The chemical problem on this face of enhancer of rudimentary homolog, from Spirotrichea, is that greasy helical surface (leucines, a valine and tyrosines) lies alongside two aspartates. A binder has to cover the hydrocarbon without stranding the charges.

Target sequence: MSATASTHTVVLLQFTEDENSRTYLDFDSINDALDGICQIYEQKLKVVNQDAQAITYDLCDLINYLDSIRDLSCLTYNDIQKTYIPHGRDWVKSKIYMSLKKQAK

Starting antibody Fv: VH: QVQLVQSGSELKKPGASVKVSCKASEYDFLLHAINWVKQAPGQGFEWMGWILPLNGKTTYAQGFTGRFVFSLDTSVSTAYLQISSLKAEDTATYYCANTSGGALFYWGQGTTVTVSS VL: DVVMTQTPPSLPVNPGEPASISCRSSQSVNDSDIFNVLHWYLQKPGQSPQLLIYKISNRASGVPDRFSGSGSGTDFTLKISWVEAEDVGVYFCSQRRGHSHTFGGGTKLEIK

Folding the sequences together gives this model.
């Protein structure tokens, strides 16, 4: 898998202490997975703000939200080893931070 | 240590404009929103809105959607509040503050704008 | 619109005695929701505000442990276990809802 090619990515979530809040999402690439995680935050933000024009957000607030999720991790497919590589919350936060900084250019 | 240093106090006539600066230091300027807060003499605080240094997008509180403009110069880690067509009710101390931990954590020293004929 | 009501508006206290400040919000606060939180600020005479307590009960860095926050729903309390001369100033509660911050009217703490 080249660094720019698609990488099947599974996001593992448990939103609260309630085990019924467990779920997973899968994506065709790491970037799509990062966008998907940001969209979870954006949907919650949209509900709270009720102003449809307020889909902007502070990066520090996004990071705080990700820390509030009980469990957050990713599995990225390595095509060479034919296996999934696990990544924790800090990896996810770092990748989202870097992705959003690039987009703001 | 984190600092937000604001420009000096201003005496203005009705109808004039003022531009208040807020220079940030000792933290990643792009990571934290810059908020503007108004404190009229002897009164409490009104959140005026914020600007996101990451992308320059702004949100204005109701009541601050007209004559008030937030802007940035990220090359010098500085935020600006411009108030046009000044009115007597604009007499206040204006604070910048950054968002950290969900709160207004670091505050500037305030800039007093006095509008009198 | 959020309305924050603080009581009392003025609080004269003897040094060494406890103090208690109440804050009521027209909109409920949910501790598990980082988009709807309550904070306390102190503005000492001639100074800019400083964060005192965030997310109901967490002391900001450098805040003495004689300050504590509590409450839930719409009713919140800031307590000072014993008042010192340096505690003089105006205390504000604030609710952050989404992006917006709303402040209480303030409580002026004075030494008798």
């Amino acid at each position: 898998m080249s660094a720019t090619a698609s990488t099947h990515t599974v996001v593992l979530l448990q939103f609260t202490e309630d085990e019924n809040s467990r779920t997973y999402l899968d994506f065709d690439s790491i970037n799509d997975a990062l966008d998907g995680i940001c969209q979870i935050y954006e949907q919650k933000l949209k509900v709270v703000n009720q102003d449809a024009q307020a889909i902007t957000y502070d990066l520090c607030d996004l990071i705080n939200y990700l820390d509030s999720i009980r469990d957050l991790s990713c599995l990225t497919y390595n095509d060479i080893q034919k296996t999934y590589i696990p990544h924790g919350r800090d990896w996810v936060k770092s990748k989202i931070y870097m992705s959003l900084k690039k987009q703001a250019k | 240590q984190v600092q937000l240093v604001q420009s000096g106090s201003e005496l203005k006539k009705p109808g004039a404009s003022v531009k208040v600066s807020c220079k940030a230091s000792e933290y990643d300027f792009l990571l934290h929103a810059i908020n503007w807060v108004k404190q009229a003499p002897g009164q409490g605080f009104e959140w005026m809105g914020w600007i996101l240094p990451l992308n320059g997008k702004t949100t204005y509180a109701q009541g601050f959607t007209g004559r008030f403009v937030f802007s940035l110069d990220t090359s010098v880690s500085t935020a600006y509040l411009q108030i046009s067509s000044l009115k007597a009710e604009d007499t206040a101390t204006y604070y910048c503050a950054n968002t950290s931990g969900g709160a207004l954590f670091y505050w500037g020293q305030g800039t007093t704008v006095t509008v009198s004929s | 619109d959020v309305v924050m009501t603080q009581t009392p508006p003025s609080l004269p206290v003897n040094p060494g005695e406890p103090a208690s400040i109440s804050c009521r919000s027209s909109q409920s606060v949910n501790d598990s929701d980082i988009f709807n939180v309550l904070h306390w600020y102190l503005q000492k005479p001639g100074q800019s505000p400083q964060l005192l307590i965030y997310k109901i009960s967490n002391r900001a860095s450098g805040v003495p442990d004689r300050f504590s926050g509590s409450g839930s729903g719409t009713d919140f309390t800031l307590k000072i276990s014993w008042v010192e001369a340096e505690d003089v100033g105006v205390y504000f509660c604030s609710q952050r809802r989404g992006h917006s911050h709303t402040f209480g009217g303030g409580t002026k703490l004075e030494i008798k």

All structures and binding effects here come from computer prediction, not laboratory testing. Numbering runs sequentially along each chain, without an antibody scheme. Binder residues are marked VH or VL, and unmarked residues belong to the target. Each mutant is built on and compared with the template, the best design so far.

For L to I at VH positions 30 and 31, with G to R at VL position 98, predicted binding is lower. In the template, VH L31 rests against L59, C60 and Y97, while VH L30 grazes K101. The mutant has no reliable pose, so I cannot tell which mutation hurts.

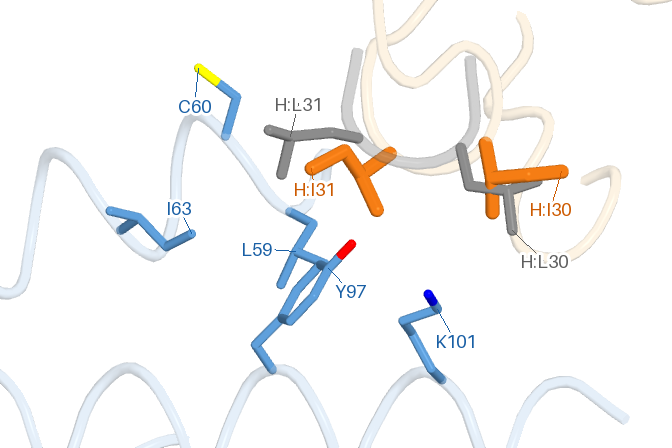
VH L30I and L31I near target L59, C60, Y97 and K101, overlaid on the template's pose, with old side chains gray, new ones orange and target residues blue. These views use one predicted model apiece and draw its polar contacts as dashes; the text follows the consensus of the predictions, so the two can differ.

The mutant with L to F at VH position 31, A to D at VH position 33 and R to M at VL position 96 is predicted to bind less avidly than the template. Its placement is uncertain, but the chemistry suggests reasons. VH A33 touches D58 and hydrogen-bonds to it through the backbone, so aspartate puts acid beside acid. Methionine also cannot replace the salt bridge from VL R96 to D61.

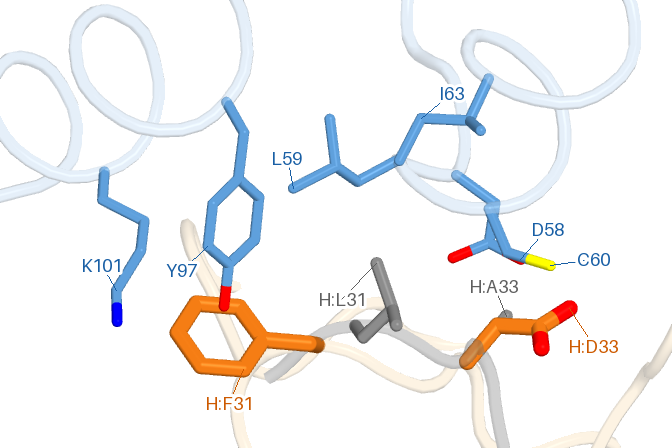
VH L31F and A33D near target D58, L59, C60 and Y97, overlaid on the template's pose.

With L to P at VH position 30 and T to N at VH position 59, the modelled binder engages the target less strongly. Neither original residue makes much contact and the new pose is unresolved, so contacts explain little. Proline may distort CDR-H1.

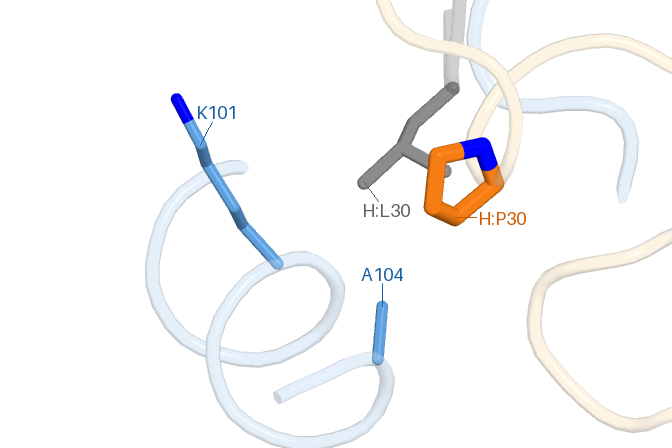
VH L30P with target K101 and A104.

The way I see it, L to R at VH position 30, F to L at VL position 35 and G to L at VL position 98 add up to a predicted loss. No dependable pose emerges. VL F35 covers Y41, L45 and V48, perhaps better than leucine can, and the arginine might repel K101.

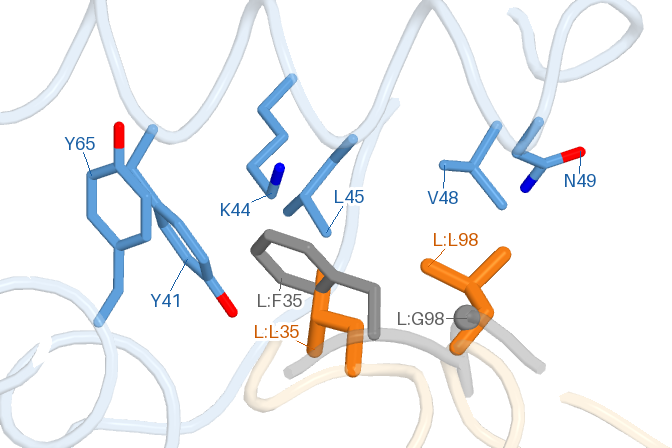
VL F35L and G98L with target Y41, L45, V48 and N49.

For G to P at VL position 98 alone, computed binding is lower. The glycine only brushes V48 and N49, and the proline mutant settles on no clear pose. I suspect its ring restricts the CDR-L3 backbone.

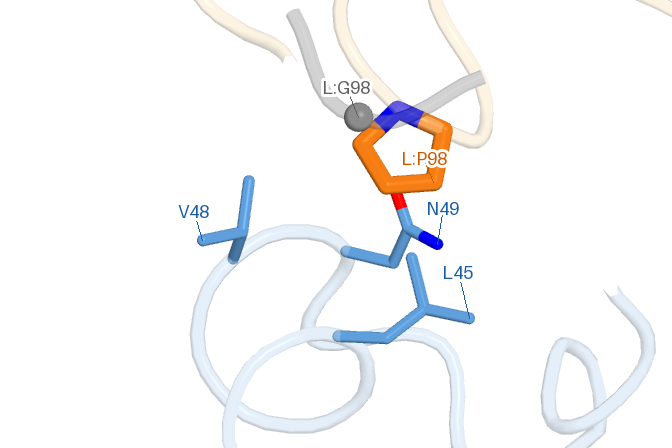
VL G98P near target L45, V48 and N49, overlaid on the template's pose.

The mutant with L to S at VH position 31, S to Q at VH position 100 and I to L at VL position 34 is predicted to bind more avidly, and becomes the template. VH S31 gives up leucine's packing but keeps the backbone hydrogen bond with C60. VH Q100 still skims C60, VL L34 still meets N64 and Y65, and VH K57 leaves T56. These contacts do not explain the gain, though they suggest VH position 31 can do without a greasy side chain.

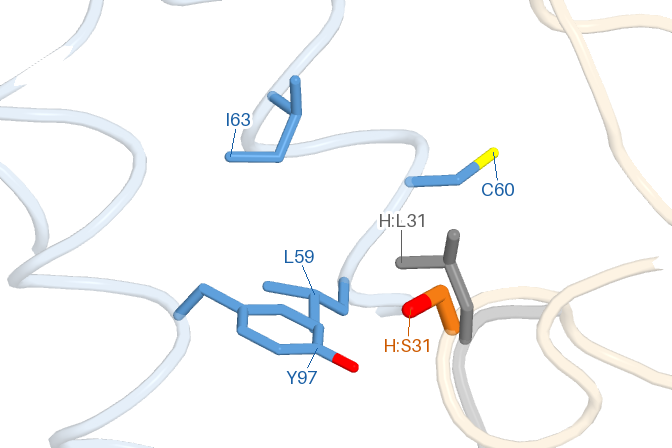
VH L31S with target L59, C60, I63 and Y97.

With G to V at VH position 102, F to Y at VL position 35 and N to D at VL position 36, the modelled binder engages far less strongly. No trustworthy pose remains. Valine may crowd D61 and N64, which the glycine just reaches, or tyrosine may bury a hydroxyl in the patch under VL F35. VL N36 has no stable contact to lose.

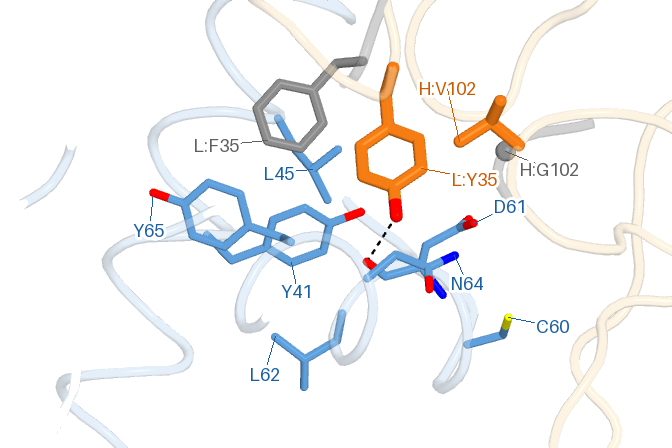
VH G102V and VL F35Y with target Y41, L45, D61, N64 and Y65.

To my eye, R to K at VL position 96 is a large predicted loss. The arginine forms a salt bridge with D61, and with lysine the complex has no convincing pose. Since the charge is retained, I infer that arginine's reach and forked hydrogen bonding matter.

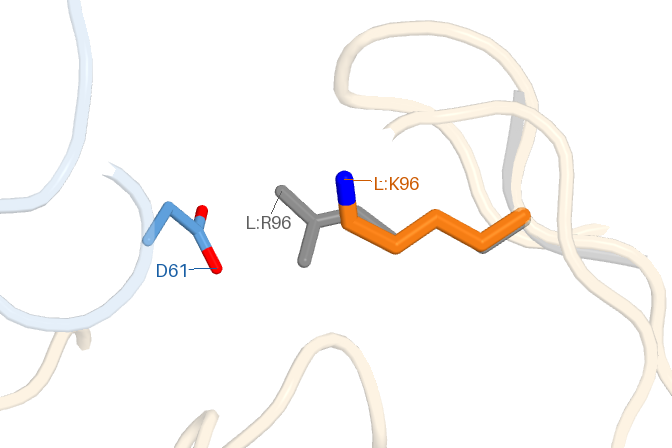
VL R96K near target D61, overlaid on the template's pose.

For S to L at VH position 31, L to V at VH position 54 and G to E at VH position 101, predicted binding is much lower. The pose is uncertain. Valine may fall short of L59, L100 and K101, which VH L54 touches, and glutamate brings another acid near C60 and N64, close to D61. Restoring leucine at VH position 31 could contribute too.

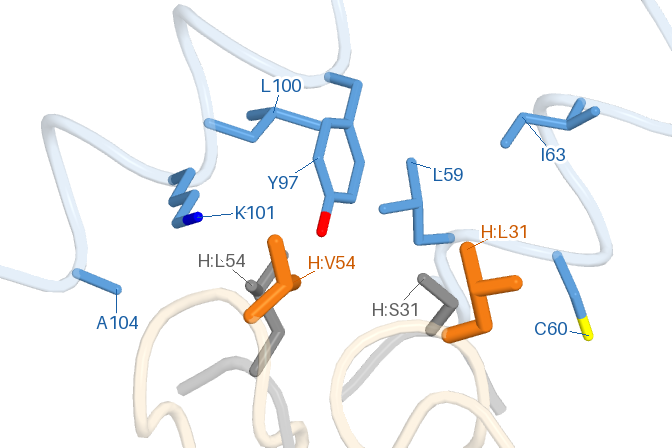
VH S31L and L54V with target L59, C60, Y97, L100 and K101.

The mutant with L to M at VH position 52, F to S at VL position 35 and G to R at VL position 98 is expected to bind less avidly. VH L52 lies against Y57 and D58, and VL F35 now spans Y41, K44, L45, V48 and Y65. Serine probably leaves that surface bare, but without a credible pose the blame stays shared.

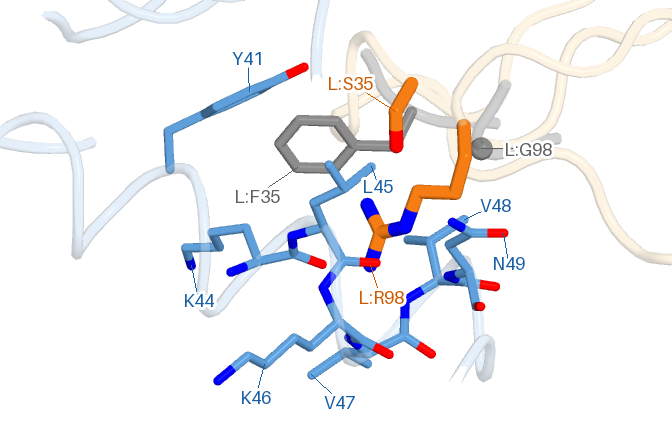
VL F35S and G98R near target Y41, L45, V48 and N49, overlaid on the template's pose.

With L to I at VH position 30 and F to M at VL position 35, the modelled binder engages about as strongly as the template, which stays unchanged. VH I30 grazes K101 as leucine does, and VH L54 slips off L100. VL M35 keeps L45 and V48 while losing Y41, K44 and Y65, suggesting that the aliphatic part of this patch matters most.

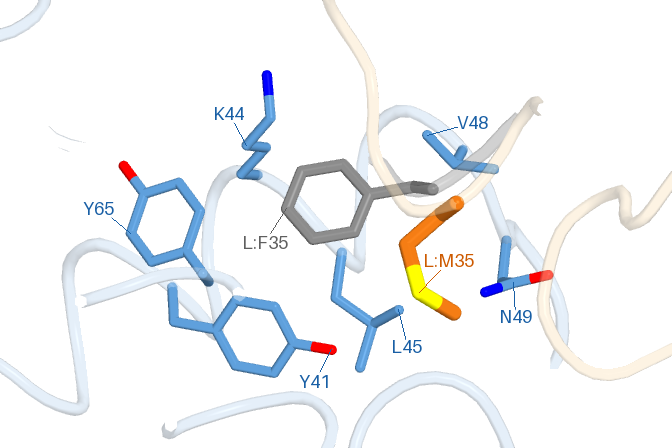
VL F35M with target Y41, K44, L45, V48 and Y65.

As I read it, G to I at VL position 98 is a predicted gain, and it carries forward. Isoleucine turns glycine's glancing contact with V48 and N49 into real packing, although VL L34 loses N64. It probably extends the hydrophobic cover without proline's backbone constraint. The earlier leucine here came with other mutations, so it is no fair comparison.

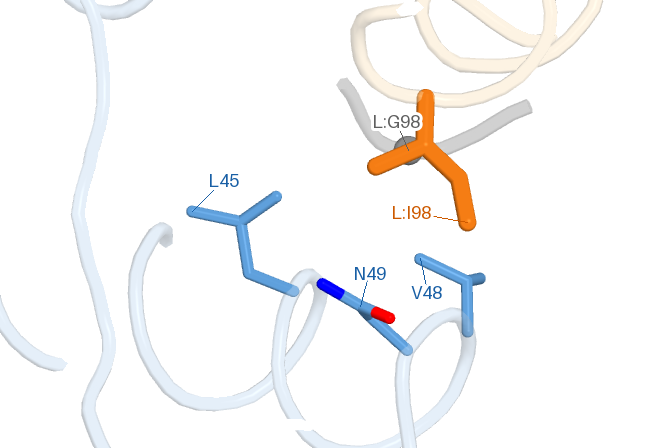
VL G98I with target L45, V48 and N49.

For W to M at VH position 50 with R to K at VL position 96, computed binding is far lower. The mutant cannot be placed reliably. It removes the indole lying against D58, but the lysine is already very costly alone, so this says little about tryptophan.

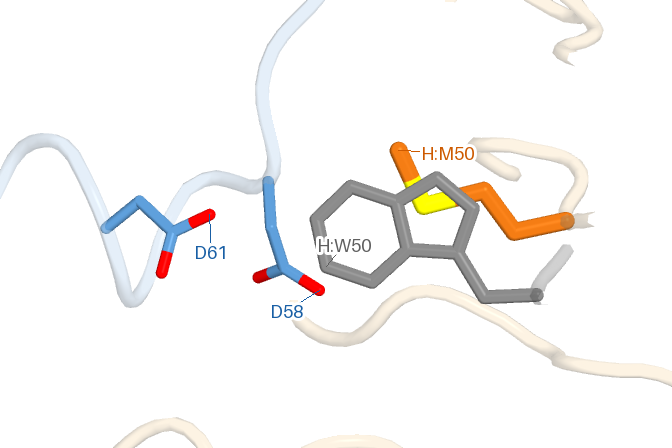
VH W50M with target D58 and D61.

The mutant with T to P at VH position 99, F to L at VL position 35 and H to T at VL position 99 is predicted to bind far less avidly. Its pose is unresolved, and each mutation alters a contact: VH T99 against C60, VL F35 on the hydrophobic patch, and VL H99 hydrogen-bonded to the T56 backbone. Threonine may be too short for that bond.

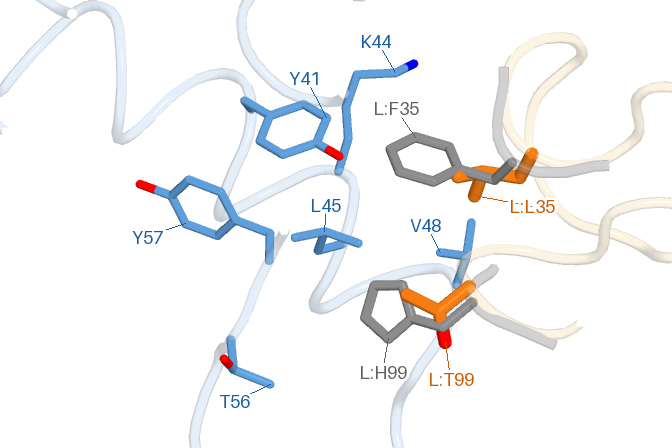
VL F35L and H99T near target L45, V48, T56 and Y57, overlaid on the template's pose.

With L to F at VH position 30, the modelled binder engages more strongly and becomes the template. Leucine reaches only K101, whereas phenylalanine contacts L59, Y97, L100, K101 and A104, while VH L54 relinquishes K101. The broad ring seems to fill a hydrophobic hollow that leucine and isoleucine leave open.

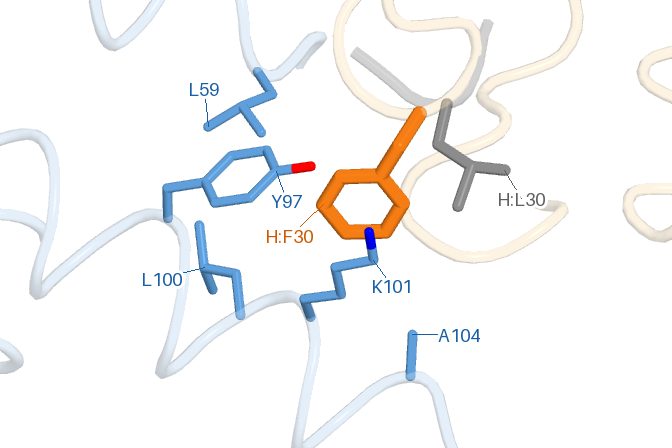
VH L30F with target L59, Y97, L100, K101 and A104.

I count G to F at VH position 101, with D to E at VL position 31, as a predicted gain, and both are kept. VH F101 lies against N64, which glycine hardly reaches, while neither acid at VL position 31 makes a lasting contact. The ring is the likelier cause, but no mutant isolates it.

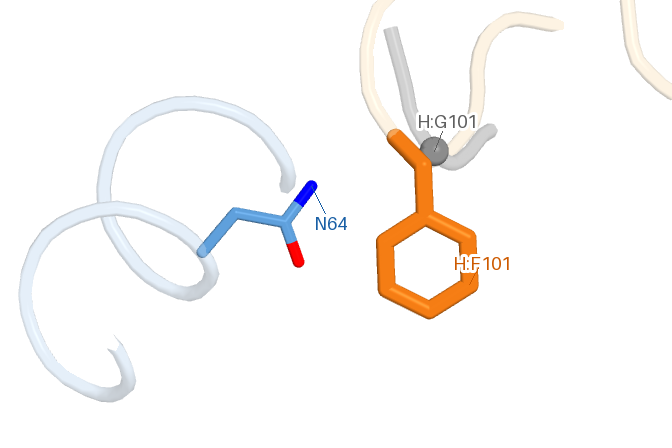
VH G101F with target N64.

That mutant is the best overall, with a confidently modelled interface and far better predicted binding than the starting Fv.

Final sequence: VH: QVQLVQSGSELKKPGASVKVSCKASEYDFFSHAINWVKQAPGQGFEWMGWILPLNGKTTYAQGFTGRFVFSLDTSVSTAYLQISSLKAEDTATYYCANTQFGALFYWGQGTTVTVSS VL: DVVMTQTPPSLPVNPGEPASISCRSSQSVNESDLFNVLHWYLQKPGQSPQLLIYKISNRASGVPDRFSGSGSGTDFTLKISWVEAEDVGVYFCSQRRIHSHTFGGGTKLEIK

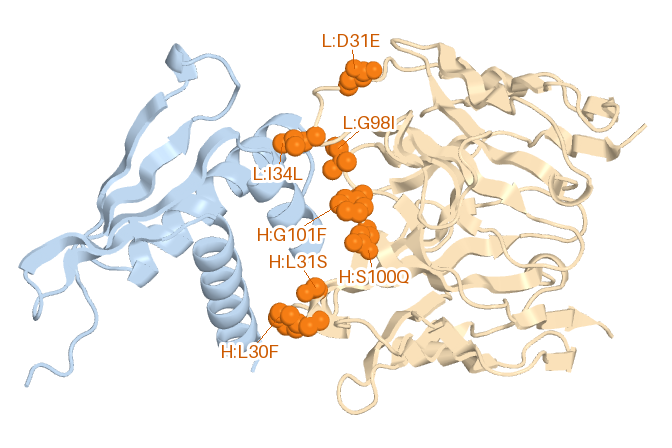
The final complex, with the target pale blue, the binder pale orange and side chains that differ from the start as orange spheres.

The predictions favor hydrophobic cover on both sides of the acids. Use an aromatic at VH position 30 for the surface around L59, Y97 and L100. For L45 and V48, use phenylalanine at VL position 35 (methionine appears tolerated) and isoleucine at VL position 98. Between these patches, keep VL R96 paired with D61 and preserve the backbone hydrogen bonds from VH S31 to C60 and VH A33 to D58.

Less firmly, the models support phenylalanine at VH position 101 against N64, along with the retained VH D28 at Y97, VH W50 and L52 at D58, and VL H99 at L45 and Y57. They argue most clearly against lysine at VL position 96 and proline at VL position 98. New acids near D58 or D61 and small polar residues over the hydrophobic patch at L45 also look unfavorable, though that evidence comes only from combined mutations.